Researcher: The target is 7,8-dihydroneopterin aldolase from Alteromonadaceae.

Target sequence: MQQIFIEGLSVPTLIGVYDWERTQQTILIMDLLIDADLTQAMTSDDVNHTIDYAAVAECVKEIGAATSFELLEALSKAIVDALCARFPVQKLVLKIEKPGILPDAQKVGIQITHEVRA

Starting minibinder: QKLSKDERFLLRLILIFYDNNKGSESEAEKSFSDFWDSAGGKFFPFSPEEAEALFKKYSKDEIEELLSQ

The predicted pose of the binder on its target:
């Protein structure tokens, strides 16, 4: 079992419940940790045998650009569902950070762990 | 297997747009169409015509049933 990661991915999206949040996109910062069986790719050197992290990043950014959820929880569910449907993910850890929203904190956010049931 | 992997992914995207629009079919269709009109939507392995045809082929309930097996 191997892991691919993406750290610090900038994802513009319309997110939040306040009026000022509904009128402009916020740039969220996301970290992804993806468990998958990459054993075949390690031998074949064939991109069709791995998870293409550029495709993962674009999928996440397109979901963000195309949606206007109010809650980080709902956005995270949409992202998890899309990634699990498109890529052979066995386990996904998604951390979403919303920078600068709380005066005395650098960032707030959520972290979701999802395991694909065998 | 009656659906391809790409078709299953596209049907999952349709459900995401239903969720984003509180179950409204007309709003979900607009969001789905706008997705394919953006440059980002063109990175997926479907033409806009193929994607729209798939949206119109199934109701939300049918999609949920197909994805559940």
């Amino acid at each position: 079992m191997q892991q691919i990661f993406i750290e610090g991915l900038s994802v513009p999206t319309l997110i939040g419940v306040y009026d000022w949040e509904r009128t402009q996109q916020t740039i969220l910062i996301m970290d992804l940790l993806i468990d998958a069986d990459l054993t075949q790719a390690m031998t074949s050197d064939d991109v069709n045998h791995t998870i293409d992290y550029a495709a993962v990043a674009e999928c996440v950014k397109e979901i963000g650009a195309a949606t206007s959820f109010e809650l980080l929880e709902a956005l995270s569910k949409a992202i998890v569902d899309a990634l699990c449907a498109r890529f052979p993910v066995q386990k996904l850890v998604l951390k979403i950070e919303k920078p600068g929203i709380l005066p005395d904190a650098q960032k707030v956010g959520i972290q979701i762990t999802h395991e694909v049931r065998a | 297997q009656k659906l391809s992997k790409d078709e299953r992914f596209l049907l999952r995207l349709i459900l995401i747009f239903y969720d984003n629009n509180k179950g409204s079919e007309s709003e979900a269709e607009k969001s789905f169409s706008d997705f394919w009109d953006s440059a980002g939507g063109k990175f997926f392995p479907f033409s806009p015509e193929e994607a729209e045809a798939l949206f119109k082929k199934y109701s939300k309930d049918e999609i949920e049933e197909l994805l559940s097996q």

Modeller: All structures and binding changes here are computed, not measured.

Researcher: In the binder's loop, Phe43 rests on target Glu58, while Gly41 has no steady contact. Would you expect Gly41Asn+Phe43Tyr to help engagement?

Modeller: No, it is predicted to hinder engagement severely, and no reliable pose emerges. The loop may need glycine's flexibility or dislike the added hydroxyl.

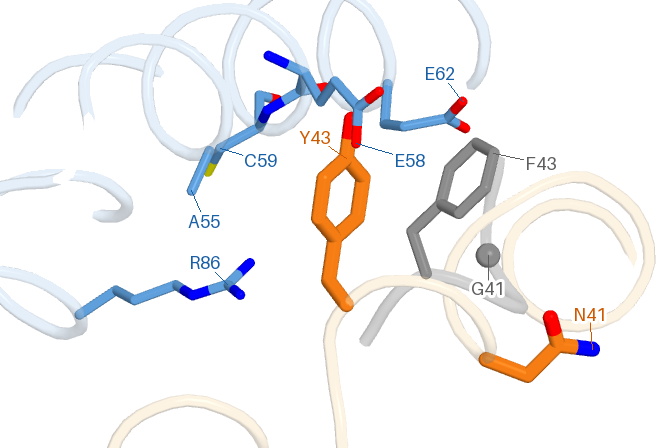
Gly41Asn+Phe43Tyr overlaid on the earlier pose near target Glu58 and Glu62, with old side chains gray, new ones orange and target residues blue. Only one of the repeated predictions is pictured each time, with dashes for its possible hydrogen bonds; the discussion ignores those that don't recur across predictions.

Researcher: On binder helix 1, Ile16 touches target Ala78 and Ala82, while Asn20 meets Thr67 and Phe69 and hydrogen-bonds to Ser68's backbone. Does Ile16Ala+Asn20His enhance affinity?

Modeller: No, predicted affinity is greatly diminished, and the binder's placement becomes uncertain. Lost packing or a crowding histidine ring could be responsible.

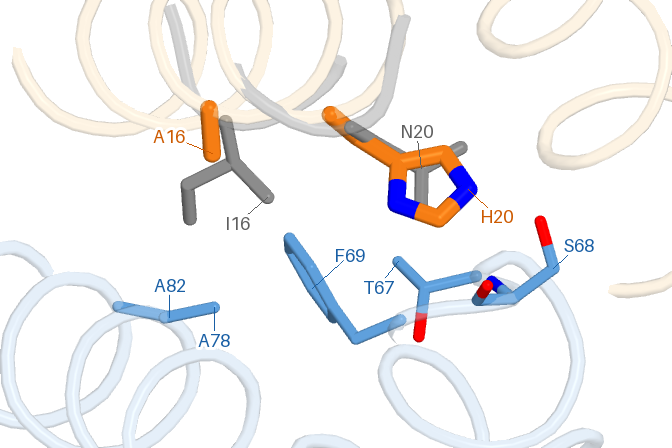
Ile16Ala+Asn20His overlaid on the earlier pose near target Ser68, Phe69 and Ala78.

Researcher: Binder Arg12 lies against target Asp81 and Ala85, and binder Phe17 against Ala66. True or false: Arg12Lys+Phe17Trp binds less tightly than the running best.

Modeller: True, far less tightly in the prediction, with no dependable pose. Tryptophan may be too bulky beside Ala66, though its effect isn't isolated.

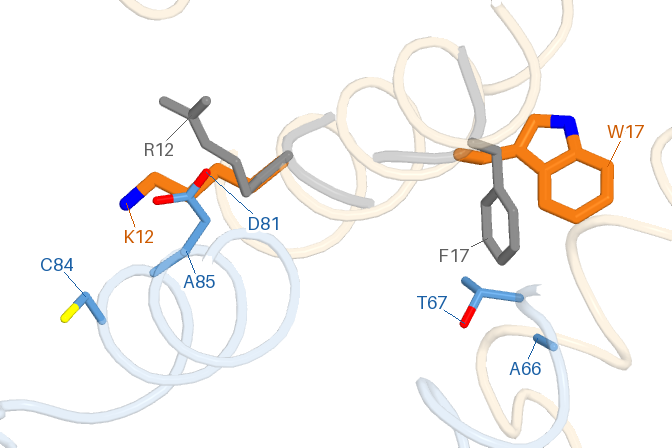
Arg12Lys+Phe17Trp overlaid on the earlier pose near target Ala66, Asp81 and Ala85.

Researcher: Phe35, on binder helix 2, touches target Glu62 and Ala66; loop residue Phe44 has no steady contact. Should Phe35Trp+Phe44Leu help?

Modeller: No, it is expected to hinder engagement badly. No convincing complex forms, so contacts can't explain it, but either swap might disturb the binder's own packing.

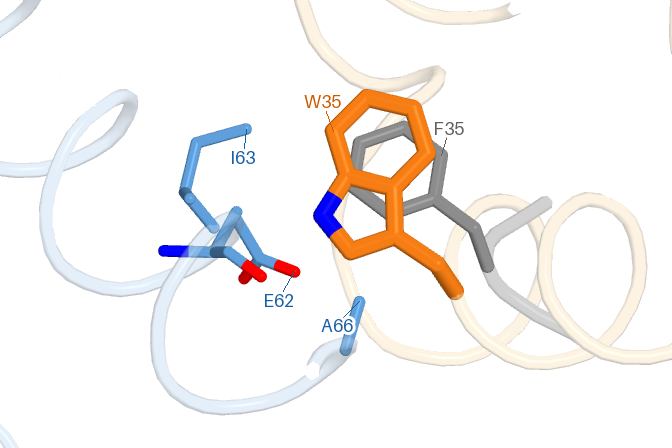
Phe35Trp overlaid on the earlier pose near target Glu62, Ile63 and Ala66.

Researcher: Binder Asn20 sits on the target's Thr67–Phe69 loop, and binder Phe43 on Glu58. Does Asn20Ser+Phe43Met enhance affinity?

Modeller: Yes, predicted affinity is enhanced, making this the running best. Ser20 keeps asparagine's contacts and adds a hydrogen bond to target Ser68, while Met43 only grazes Arg86. Binder Leu13, Ile16 and Phe17 gain target Ile63, Phe69 and Thr67 respectively, though Phe35 loses Ala66. The smaller serine may let helix 1 settle closer, but methionine could also contribute.

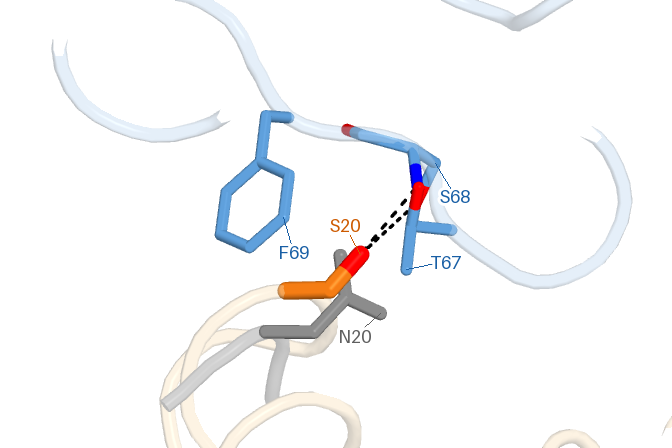
Asn20Ser beside target Thr67, Ser68 and Phe69.

Researcher: Binder Lys5 brushes target Ala85 and Arg86; Pro48, in binder helix 3, has no steady contact. True or false: Lys5Arg+Pro48Glu binds less tightly.

Modeller: False; it is modelled to bind more tightly, and both mutations are kept. Neither new residue holds the target steadily. Binder Phe9 shifts from target Ala82 and Arg86 to Cys84, Leu13 trades Ile63 for Ala82, and Arg12 nears the target's like-charged Lys77. These shifts don't clearly explain the gain.

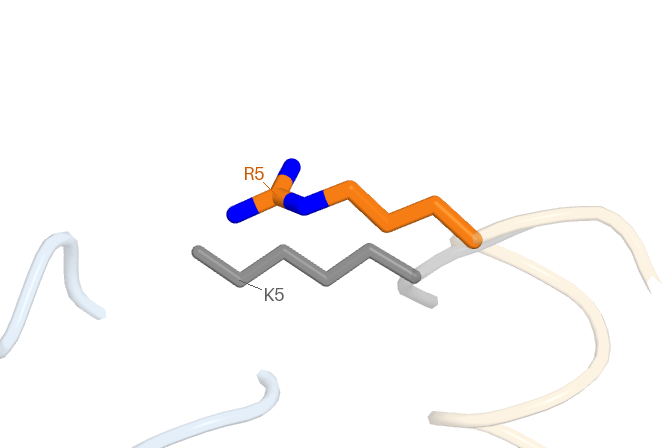
Lys5Arg, with the old binder overlaid on the new pose and no target residue close enough to draw.

Researcher: Binder Phe17 touches target Ala66, while Leu15 has no steady partner. Would Leu15Trp+Phe17Tyr help engagement?

Modeller: No, predicted engagement falls steeply, leaving no trustworthy pose. Burying tyrosine's hydroxyl may be costly, although the tryptophan could matter too.

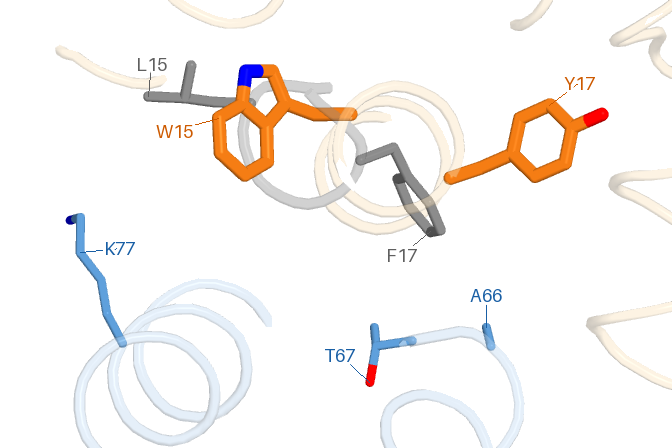
Leu15Trp+Phe17Tyr with target Ala66, Thr67 and Lys77.

Researcher: Binder Arg12 rests on target Asp81 near Lys77, and binder Asp19 skims Phe69. Does Arg12Ala+Asp19Asn show enhanced affinity over the running best?

Modeller: Yes, computed affinity is enhanced, and both carry forward. Ala12 only brushes target Asp81 and Ala85, and Asn19 still skims Phe69. Binder Phe9 moves onto target Cys59 and Arg86, and Leu13 returns to Ile63. Relieving repulsion from Lys77 plausibly helps, though the mutations aren't separated.

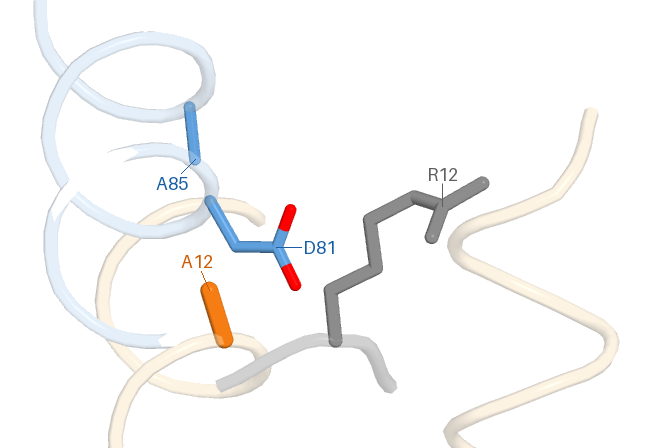
Arg12Ala beside target Asp81 and Ala85.

Researcher: Binder Ser20 hydrogen-bonds to target Ser68's backbone, and the binder's loop residue Lys22 forms a salt bridge with Glu70. True or false: Ser20His+Lys22Asn binds less tightly.

Modeller: True, it is predicted to bind much less tightly. His20 still holds the target loop, but Asn22 loses the bridge, and binder Ile16 and Phe17 lose Phe69 and Thr67. The missing charge pair and the added bulk may both cost.

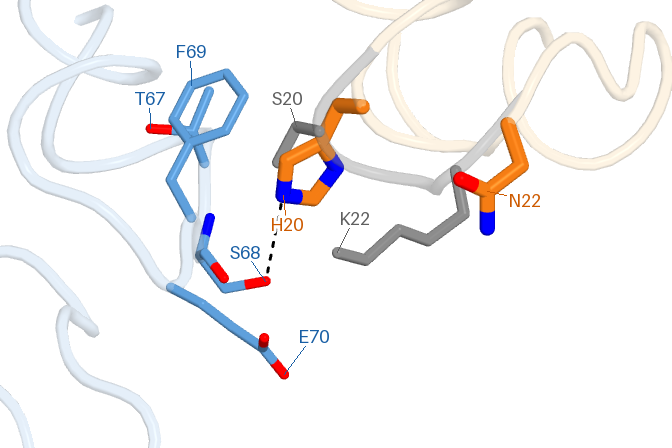
Ser20His+Lys22Asn beside target Thr67, Ser68, Phe69 and Glu70.

Researcher: Binder Phe17 covers target Ala66 and Thr67, and binder Lys42 just reaches Glu58. Should Phe17His+Lys42Asp help?

Modeller: No, it is expected to hinder engagement greatly. Neither new residue keeps a steady contact, binder Leu13 loses Ile63, and Ser20 loses Thr67 and its hydrogen bond. Histidine is probably too polar for this patch, and aspartate may repel Glu58.

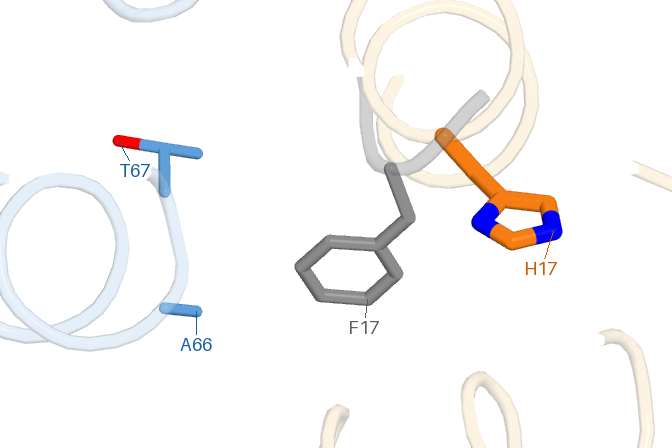
Phe17His beside target Ala66 and Thr67.

Researcher: Binder Phe35 leans on target Ala66, with Lys42 still grazing Glu58. Does Phe35Tyr+Lys42Arg enhance affinity?

Modeller: No, predicted affinity is diminished. Arg42 gains a salt bridge with Glu58, but Tyr35 merely brushes target Glu62, and binder Leu13, Phe17 and Met43 each lose packing. The new charge pair apparently doesn't repay that loosening.

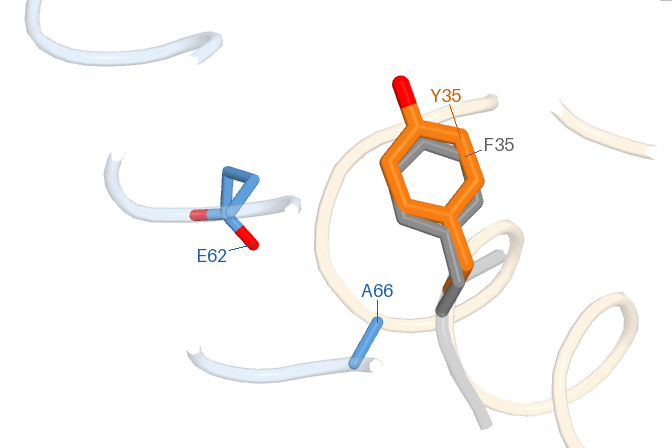
Phe35Tyr beside target Glu62 and Ala66.

Researcher: Binder Arg5 now touches target Arg86 and hydrogen-bonds to Ala85's backbone; the binder's loop residue Ala39 meets Glu62. True or false: Arg5Asp+Ala39Leu binds less tightly.

Modeller: True, modelled binding is far weaker, despite a new hydrogen bond from binder Ser38 to Glu62. Leu39 stays on Glu62, but Asp5 hardly reaches Ala85. Aspartate's short side chain cannot donate arginine's hydrogen bond, which may matter, as may leucine's bulk.

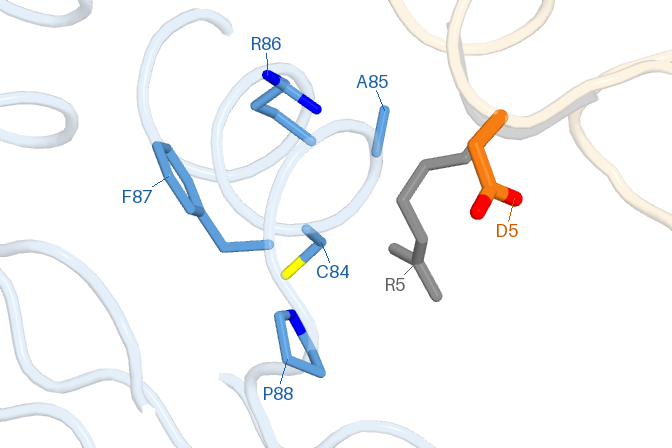
Arg5Asp near target Ala85, Arg86 and Pro88.

Researcher: Binder Ile16 contacts target Phe69 and Ala78; Leu66, in binder helix 4, has no steady contact. Would you expect Ile16Ala+Leu66Ile to help?

Modeller: Yes, it is predicted to help, and becomes the running best. Ala16 touches the target only lightly and Ile66 has no steady contact, but binder Ala12 settles onto Asp81 and Ala82, and Met43 trades Glu58 for Cys59. A smaller residue 16 may allow closer seating. Its earlier failure could reflect the accompanying His20 or the different background.

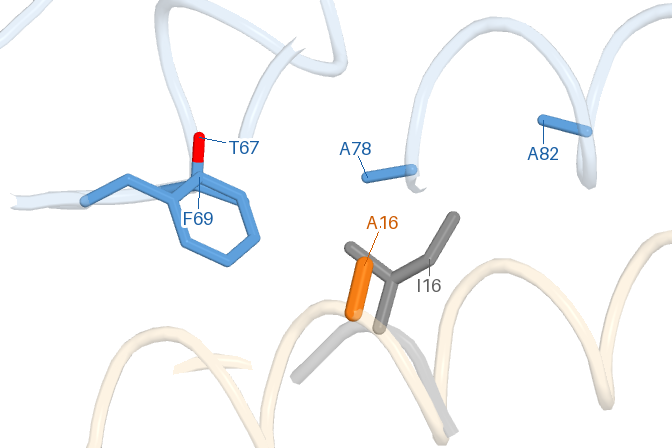
Ile16Ala among target Thr67, Phe69, Ala78 and Ala82.

Researcher: Binder Ala39 rests on target Glu62, while Ser26, in helix 2, has no steady partner. Does Ser26Glu+Ala39Val enhance affinity?

Modeller: No, computed affinity is sharply diminished. Val39 keeps Glu62 and binder Glu64 pairs with target Lys77, but Phe17 loses its packing and Lys22 its salt bridge. As with leucine, extra bulk at position 39 may shift the binder.

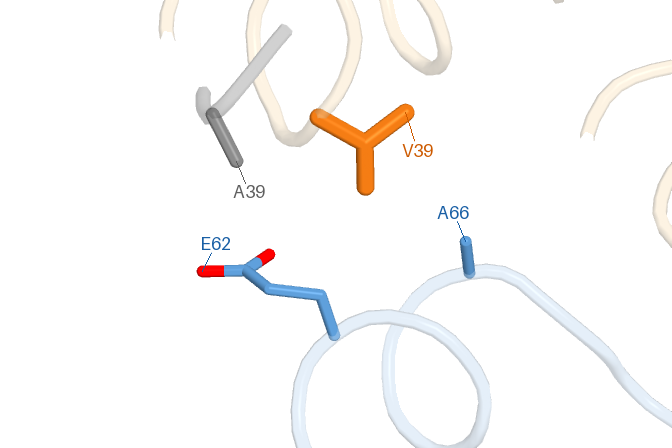
Ala39Val beside target Glu62 and Ala66.

Researcher: Binder Phe17 lies on target Ala66 and Thr67, and Ser20 along the Thr67–Phe69 loop. True or false: Phe17Tyr+Ser20Thr binds less tightly.

Modeller: True, predicted binding is much weaker. Thr20 hydrogen-bonds to target Ser68, but Tyr17 keeps only Ala66, and binder Phe35 and Ala39 lose Ala66 and Glu62. The added hydroxyl or methyl may spoil a close fit.

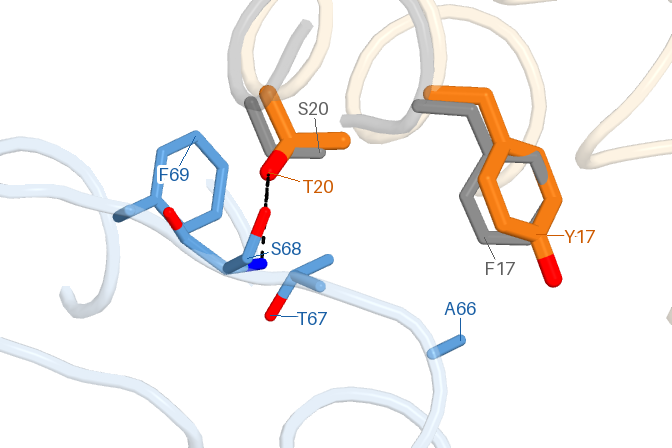
Phe17Tyr+Ser20Thr beside target Ala66, Thr67, Ser68 and Phe69.

Researcher: Glu52 and Ala53, on binder helix 3, make no steady target contact. Should Glu52Leu+Ala53Lys help?

Modeller: No, predicted engagement seems unaffected, so the running best stands. Neither replacement engages the target, which probably explains it.

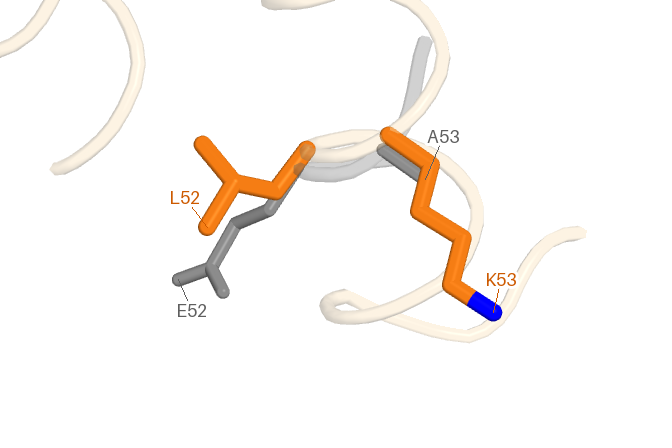
Glu52Leu+Ala53Lys, with no target residue close enough to draw.

Researcher: Binder Leu13 meets target Ile63, and Ser20 lines the Thr67–Phe69 loop. Does Leu13Tyr+Ser20His enhance affinity?

Modeller: No, modelled affinity is greatly diminished, with no reliable pose. Both rings may crowd the interface; every variant carrying His20 fares poorly, though always alongside another mutation.

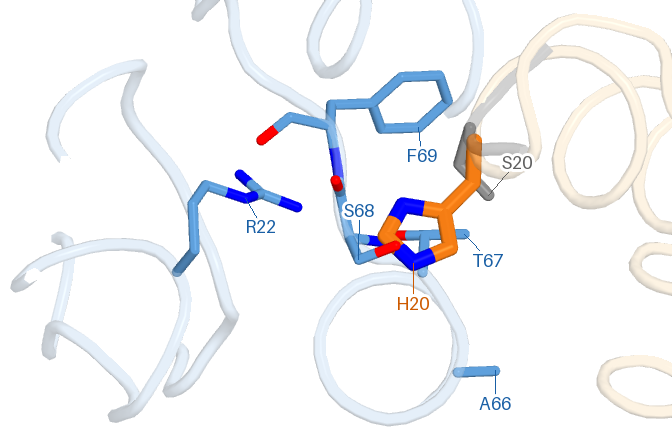
Ser20His overlaid on the earlier pose near target Thr67, Ser68 and Phe69.

Researcher: Which design is best overall?

Modeller: The one carrying Lys5Arg+Arg12Ala+Ile16Ala+Asp19Asn+Asn20Ser+Phe43Met+Pro48Glu+Leu66Ile. It is predicted to bind far better than the start, with a confidently modelled interface.

Final sequence: QKLSRDERFLLALILAFYNSNKGSESEAEKSFSDFWDSAGGKMFPFSEEEAEALFKKYSKDEIEEILSQ

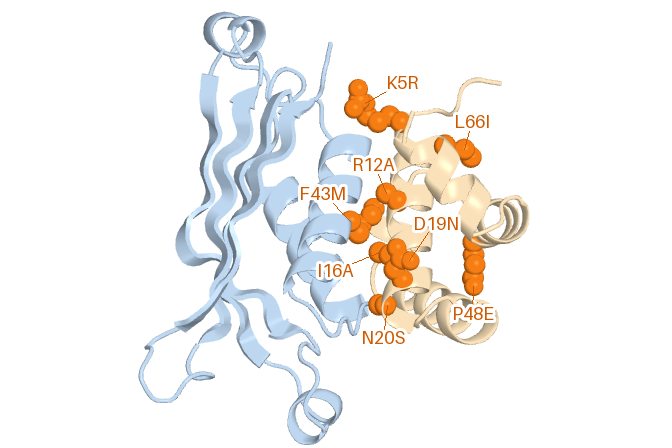
The final complex, with the target pale blue, the binder pale orange and side chains that differ from the start as orange spheres.

Researcher: What does this target want from a binder?

Modeller: The predictions favor a close-fitting hydrophobic face. Binder Phe9 lies against target Cys59, Ala82, Ala85 and Arg86, Leu13 against Ile63, Phe17 against Ala66 and Thr67, Phe35 against Ala66, and Met43 against Cys59 and Glu62.

Around these, they favor small binder side chains: alanine at 12, 16 and 39, and serine at 20 on the target's Thr67–Phe69 loop. Long basic residues suit the edges, where binder Arg5 touches target Arg86 and Lys22 pairs with Glu70.

Because mutations come in pairs, individual blame is an inference. Still, the predictions argue against larger or more polar rings at binder positions 17 and 35, extra bulk at 13, 20 and 39, and giving up the basic residues at 5 and 22. An added hydrogen bond or salt bridge does not appear to make up for loosening the central packing.